# Mutating a nanobody against a blue copper protein

The target was a blue (type 1) copper domain-containing protein from Acetobacteraceae.

Target sequence: MSLPPMRRRELFAGAALTLAVIPAARAATARIVIDDYAFQPMELRIAAGTAVTWENRDSSPHNVVSSATPRVFRSRTMGTGEGFSFTFAEPGTYRYFCSLHPHMQAVVMVT

Starting nanobody, numbered sequentially: EVQLVESGGGVVQPGGSLRLSCVASRITVSISDMAWYRQTPGNQRDWLATITPRGRTYYADSVKGRFTVSRDNAKNTVYLQMNSLRPEDTALYYCRDVDLEYWGQGTLVTVSS

Predicted complex (target, then binder):
């Protein structure tokens, strides 16, 4: 019992129909730590579409408030270990501060 | 117009107590983070205490255990109970709606013998 010699058509059809499966890209993420009355890093550079998470590790409460008018984002007051997330969809420069401690200022630069 | 009006300041001896009041109009204190600050001449306003809409309270290390922030929603009023007062507590004391970013006019507290 011998296989028919028609494997050339299967090879041509297989070659023509074999497309690479493109794995789904993982969403970009970044983290900002709040500690010692400071945002760390104070200047963050990310690509558009990046989700940024702030985590408060300071014993003092803090929040995250866009400096823009109207505000682009505003967190609730975060106690120690609490966090806030925001996804930066559009390129731009996004200055922000802690409104409890307005001298605490930082920036996210989105390209 | 929005107003935050502090009262209850005055002159008190070291070790004494005062209760400050902050009466709000045209805003609702129960839906904002409400905070107390103080300022000495030539310095920035220092954060002291916050009360959240859910009633959580936070204190600066310098006043923890001596000061208590509270709220009476029916009177639209925030309080700062100040105990064991020290000369370094002498300052102008301000109430603030943190979320809407409004300041009161301030009430003076002087702690001296």
């Amino acid at each position: 019992m011998s296989l028919p010699p028609m494997r050339r058509r299967e090879l041509f059809a297989g070659a023509a129909l074999t497309l690479a499966v493109i794995p789904a890209a993982r969403a970009a993420t970044a983290r900002i730590v709040i500690d010692d009355y400071a945002f760390q890093p104070m200047e963050l550079r990310i690509a558009a579409g990046t989700a940024v998470t702030w985590e408060n590790r300071d014993s003092s409460p803090h929040n995250v408030v866009s400096s823009a008018t109207p505000r682009v984002f505003r967190s609730r007051t975060m106690g120690t270990g609490e966090g806030f997330s925001f996804t930066f969809a559009e390129p731009g420069t996004y200055r922000y501060f802690c409104s409890l401690h307005p001298h605490m200022q930082a920036v996210v630069m989105v390209t | 117009e929005v107003q935050l009006v502090e009262s209850g300041g005055g002159v008190v001896q070291p070790g004494g107590s005062l209760r400050l009041s902050c009466v709000a109009s045209r805003i609702t204190v129960s839906i904002s983070d409400m905070a107390w600050y103080r300022q000495t001449p030539g310095n920035q306003r220092d954060w002291l205490a916050t009360i959240t809409p859910r009633g959580r309270t936070y204190y600066a290390d310098s006043v923890k255990g001596r000061f208590t922030v509270s709220r009476d929603n029916a009177k639209n009023t925030v309080y700062l109970q100040m105990n064991s007062l020290r000369p370094e507590d002498t300052a102008l004391y301000y109430c603030r709606d943190v979320d809407l970013e409004y300041w009161g006019q301030g009430t003076l507290v002087t702690v001296s013998s």

All structures and outcomes described here are computed predictions, unverified by measurement.

## Asp33His/Tyr58Gln

The predicted interaction of the Asp33His/Tyr58Gln mutant lost much strength against the starting design. Binder Asp33 in CDR1 had hydrogen-bonded to target Thr77, while Tyr58 in CDR2 lay against target Pro61, Thr77 and Gly79. The mutant could not be placed reliably, and neither mutation could be blamed alone.

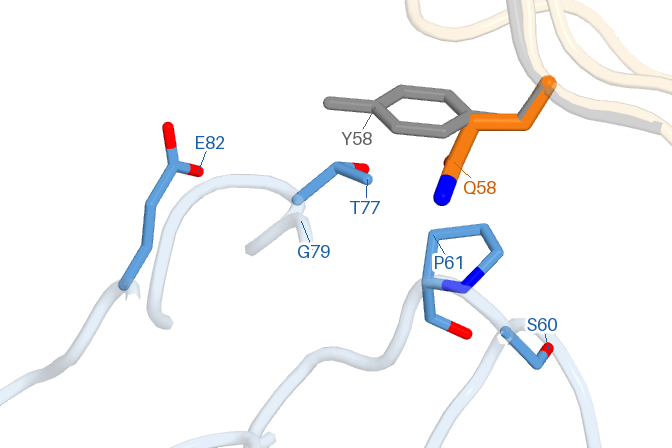
Tyr58Gln overlaid on the earlier pose near target Pro61, Thr77 and Gly79, with the old side chain gray, the new orange and target residues blue. Each close-up shows one of several predicted models, with close polar atoms joined by dashes; the description keeps to bonds found in a majority of the models.

## Thr52Arg/Val98Asn

In the Thr52Arg/Val98Asn mutant, predicted recognition was about unchanged. Unlike threonine, Arg52 in CDR2 reached target Arg76, Thr77 and Glu82, forming a salt bridge with the last. In CDR3, Val98 had packed against target Ser99 and Leu100, whereas Asn98 only grazed the surface. Gains and losses may have cancelled, and the starting design remained the current lead.

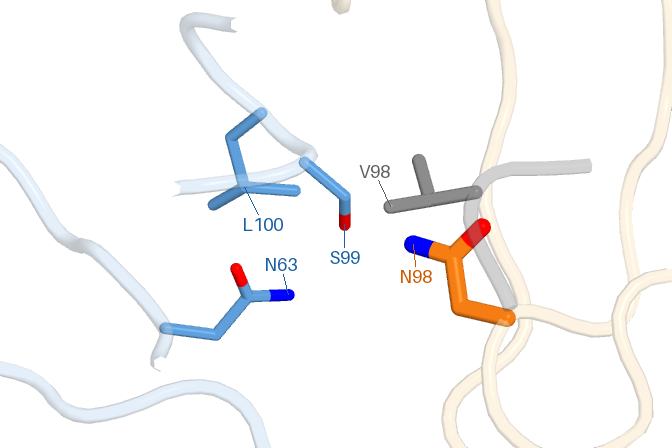
Val98Asn beside target Asn63, Ser99 and Leu100.

## Ile31Ala/Tyr58Phe

The Ile31Ala/Tyr58Phe mutant was predicted to engage the target far more strongly, and became the current lead. Position 31 in CDR1 made no stable contact before or after. Phe58 kept its ring against target Pro61 and Thr77. Removing the hydroxyl may have made that ring easier to bury, but the contacts did not explain the gain.

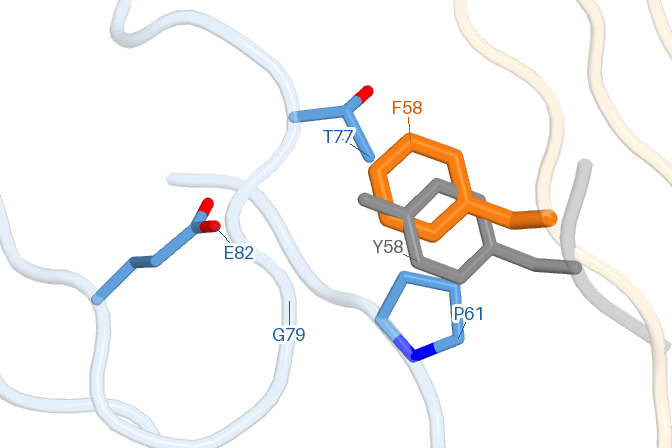
Tyr58Phe beside target Pro61, Thr77, Gly79 and Glu82.

## Ala31Ser/Phe58Tyr

Ala31Ser/Phe58Tyr seemed to diminish predicted affinity and was dropped. Ser31, like alanine, had no lasting partner, and Tyr58 touched target Gly79 as well as Pro61 and Thr77. The result fitted a preference for phenylalanine, although position 31 had again changed alongside it.

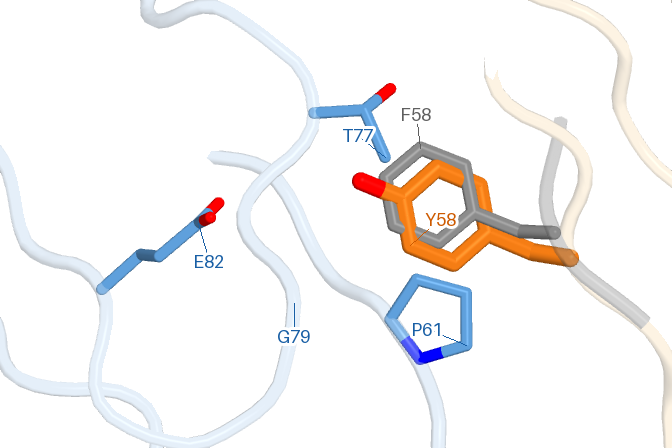
Phe58Tyr beside target Pro61, Thr77, Gly79 and Glu82.

## Thr52Ala/Arg56Asn

Computationally, the binder carrying Thr52Ala/Arg56Asn bound very unfavorably compared with the current lead. Arg56 in CDR2 had formed a salt bridge with target Glu82, which short, neutral asparagine could not replace. Ala52 gave up only a faint contact with target Thr77, so the lost charge pair was the likelier cause, though it was not isolated.

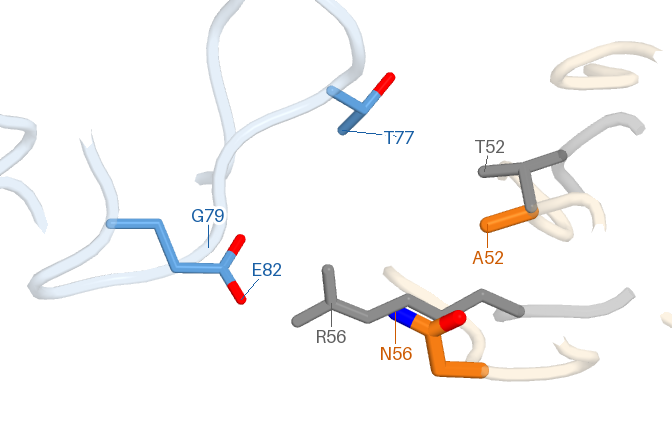
Thr52Ala/Arg56Asn near target Thr77, Gly79 and Glu82.

## Arg96Gln/Asp99Lys

The modelled interaction of the Arg96Gln/Asp99Lys mutant lost strength against the current lead. In CDR3, Arg96 had hydrogen-bonded to the backbone of target Ser99, and Asp99 had paired with target Arg74. The binder now sat differently, with Gln96 unengaged and Lys99 against target Pro61. Repulsion between lysine and Arg74 may have contributed.

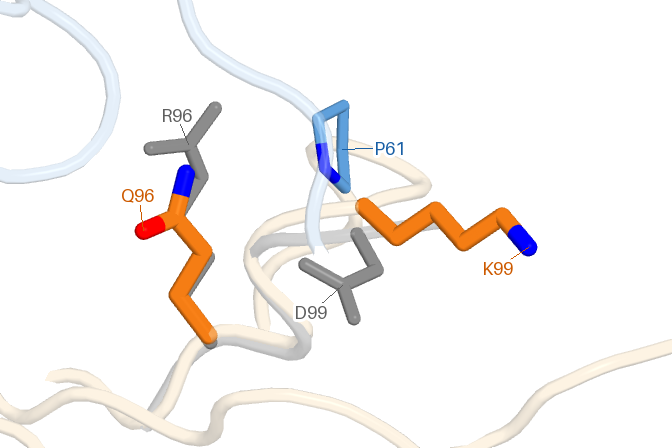
Arg96Gln/Asp99Lys with target Pro61, the old binder overlaid on the new pose.

## Thr52Val/Val98Glu

In the Thr52Val/Val98Glu mutant, predicted recognition was better, making it the current lead. Val52 brushed target Thr77 as threonine had. Glu98 exchanged valine's packing for hydrogen bonds to target Ser99 and, through its own backbone, target Arg74. Binder framework residue Trp47 now lay against target Leu100. An acid plausibly suited this arginine-bearing surface, though neither mutation was tested alone.

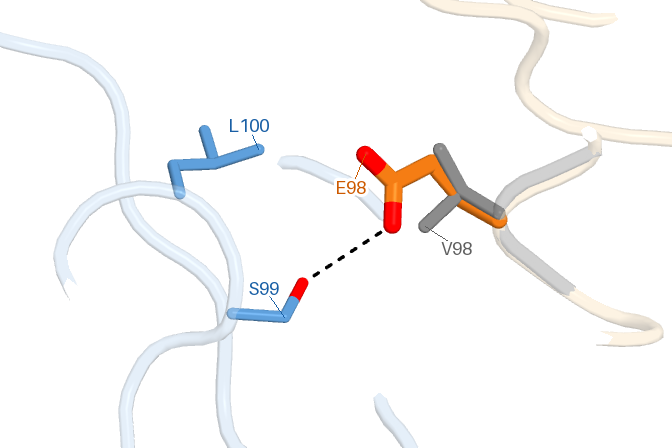
Val98Glu near target Ser99 and Leu100, the old binder overlaid on the new pose.

## Phe58Ile

Phe58Ile appeared to diminish predicted affinity sharply relative to the current lead. Phe58 had covered target Pro61, Thr77 and Gly79, and with isoleucine no reliable binding arrangement emerged. Flat aromatic rings often stack well on proline and glycine, a fit that a branched side chain probably could not reproduce.

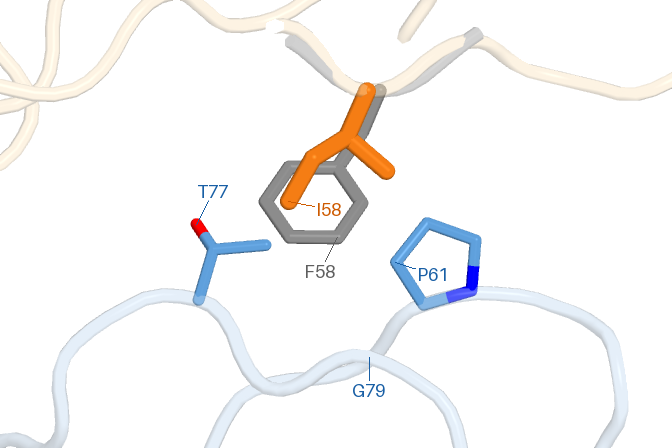
Phe58Ile with target Pro61, Thr77 and Gly79.

## Asp33Thr

The Asp33Thr mutant was predicted to engage the target far less strongly than the current lead did. Asp33 had hydrogen-bonded to both the side chain and backbone of target Thr77, while the mutant's placement was uncertain. Threonine, although polar, presumably lacked the carboxylate's geometry and its charge near target Arg76.

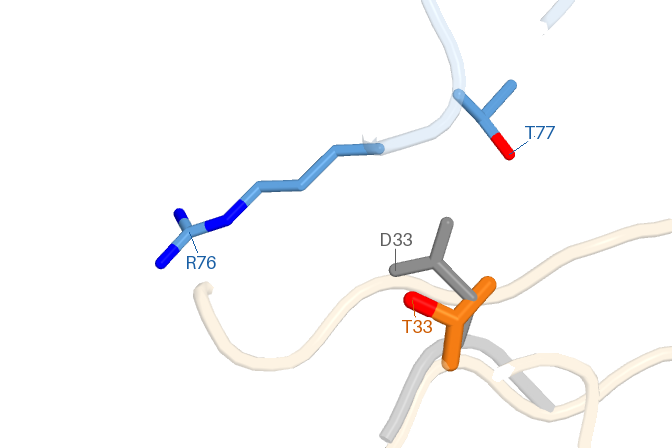
Asp33Thr overlaid on the earlier pose near target Arg76 and Thr77.

## Asp99Gly

Computationally, the binder carrying Asp99Gly bound unfavorably compared with the current lead. Both residues only skimmed target Arg74, so direct contacts did not account for the loss. Glycine may have loosened CDR3 or removed a useful longer-range attraction.

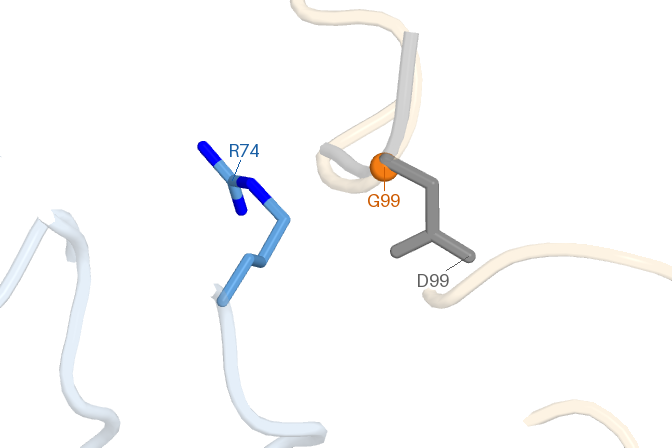
Asp99Gly near target Arg74.

## Phe58Tyr/Glu98Ile

The predicted interaction of the Phe58Tyr/Glu98Ile mutant fell far below that of the current lead. Tyr58 retained the ring's contacts. Ile98 kept its backbone bond to target Arg74 but, being nonpolar, lost the hydrogen bond to target Ser99. Either the added hydroxyl or the missing carboxylate could have mattered.

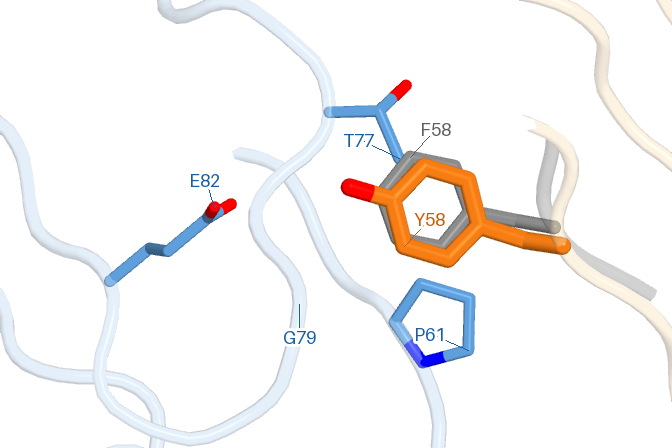
Phe58Tyr beside target Pro61, Thr77, Gly79 and Glu82.

## Glu98Tyr/Glu101Asn

In the Glu98Tyr/Glu101Asn mutant, modelled recognition was much poorer than in the current lead. Tyr98 leaned on target Arg74 without glutamate's hydrogen bonds. Glu101 in CDR3 had formed salt bridges with target Arg71 and Arg74, whereas Asn101 scarcely reached Arg71. Removing both acids likely spoiled the match to this basic patch.

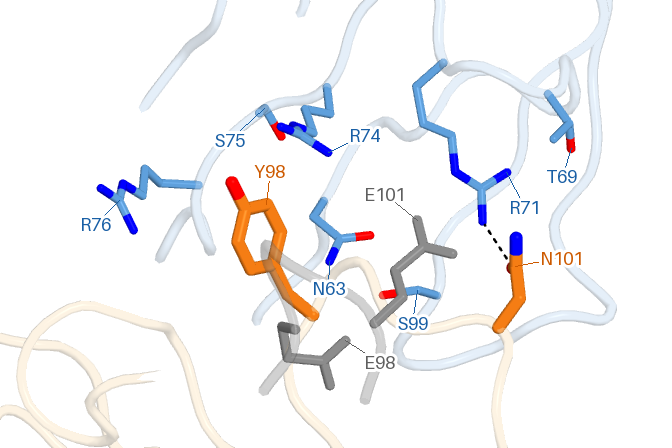
Glu98Tyr/Glu101Asn near target Arg71, Arg74, Arg76 and Ser99.

## Glu101Gln

The Glu101Gln mutant was computed to engage the target less strongly than the current lead did. The salt bridges gave way to glancing contacts with target Arg71 and Phe97. Because glutamine resembles glutamate in size but is neutral, this mutation pointed to charge as the useful property.

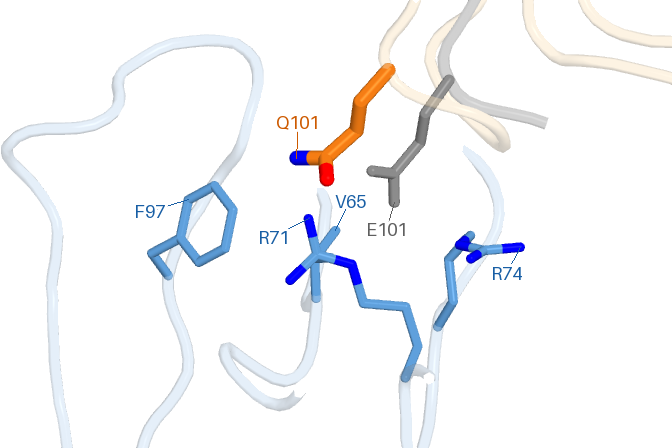
Glu101Gln near target Arg71, Arg74 and Phe97.

## Arg54Asp

Arg54Asp seemed to enhance predicted affinity, and the mutant became the current lead. Neither residue at this CDR2 position held a stable target contact, so contacts offered no explanation. Arg54 had lain near target Arg76 in earlier designs, suggesting that reversing its charge improved longer-range electrostatics.

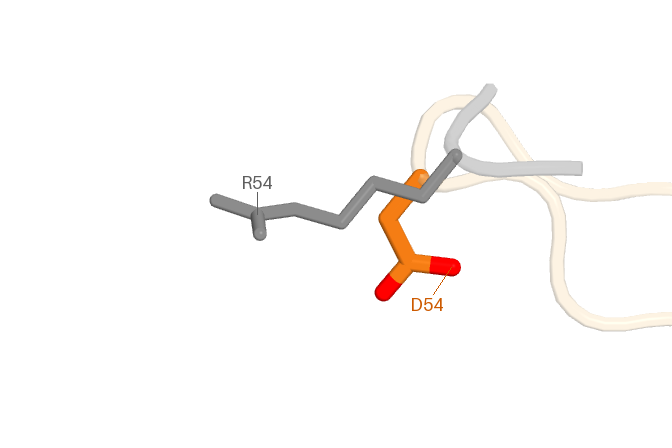
Arg54Asp, with no target residue close enough to be drawn.

## Arg56Phe

Computationally, the binder carrying Arg56Phe bound less favorably than the current lead. Phe56 lost the salt bridge to target Glu82 and found no substitute, while binder Asp33 and Pro53 lost interactions with target Arg76. Together with the earlier asparagine mutant, this suggested that position 56 needed a long, positive side chain.

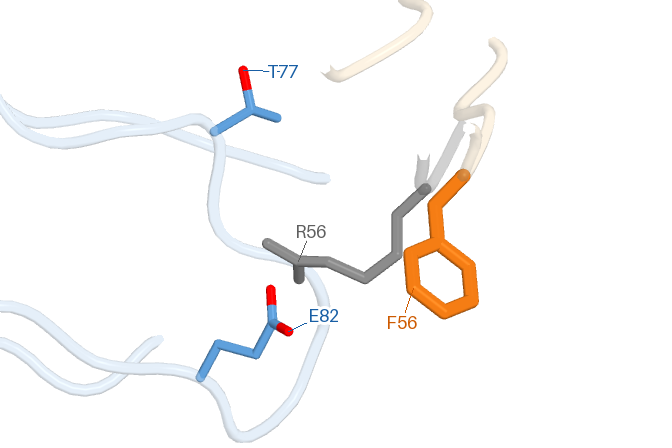
Arg56Phe near target Thr77 and Glu82.

## Asp33Phe/Phe58Tyr

The predicted interaction of the Asp33Phe/Phe58Tyr mutant lost much strength against the current lead. Phe33 rested on target Arg76 and Thr77 without aspartate's salt bridge and hydrogen bonds, and Tyr58 retained only target Pro61. Packing apparently could not replace polar pairing, although the two mutations' effects were not separated.

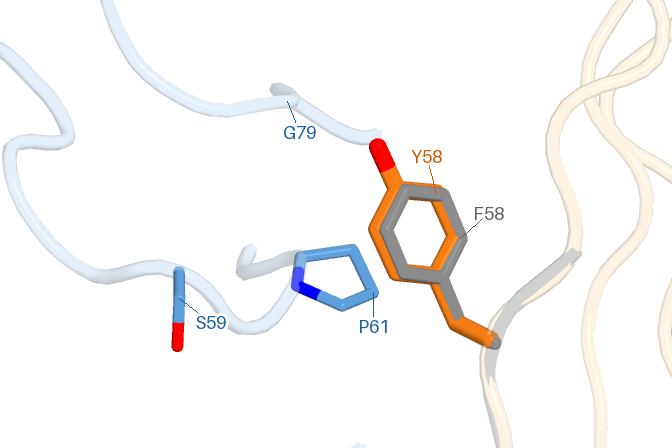
Phe58Tyr near target Ser59, Pro61 and Gly79, the old binder overlaid on the new pose.

## What the predictions favor

The best design carried Ile31Ala/Thr52Val/Arg54Asp/Tyr58Phe/Val98Glu. Its interface was modelled with confidence, and its predicted binding was far better than the starting design's.

Final sequence: EVQLVESGGGVVQPGGSLRLSCVASRITVSASDMAWYRQTPGNQRDWLATIVPDGRTFYADSVKGRFTVSRDNAKNTVYLQMNSLRPEDTALYYCRDEDLEYWGQGTLVTVSS

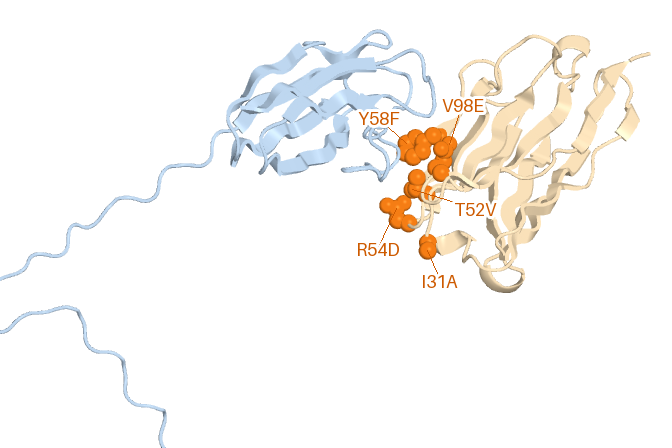
The final complex, with the target pale blue, the binder pale orange and the mutated side chains as orange spheres.

The predictions favored acidic binder residues facing the target's arginines: Asp33 at Arg76 and Thr77, Glu98 at Arg74 and Ser99, Asp99 at Arg76, and Glu101 at Arg71 and Arg74. Aspartate was also preferred to arginine at binder position 54, without direct contact. Position 56 instead favored arginine, opposite target Glu82.

Aromatic packing complemented these charges, with Phe58 on target Pro61, Thr77 and Gly79. In the unmutated framework, Trp47 covered target Pro61 and Leu100, and Tyr37 hydrogen-bonded to the backbone of target Ser99.

The predictions argued against removing the interface acids, neutralizing Arg56 or replacing the ring at binder position 58. Tyrosine there also looked less suitable than phenylalanine, although that comparison always involved a second mutation.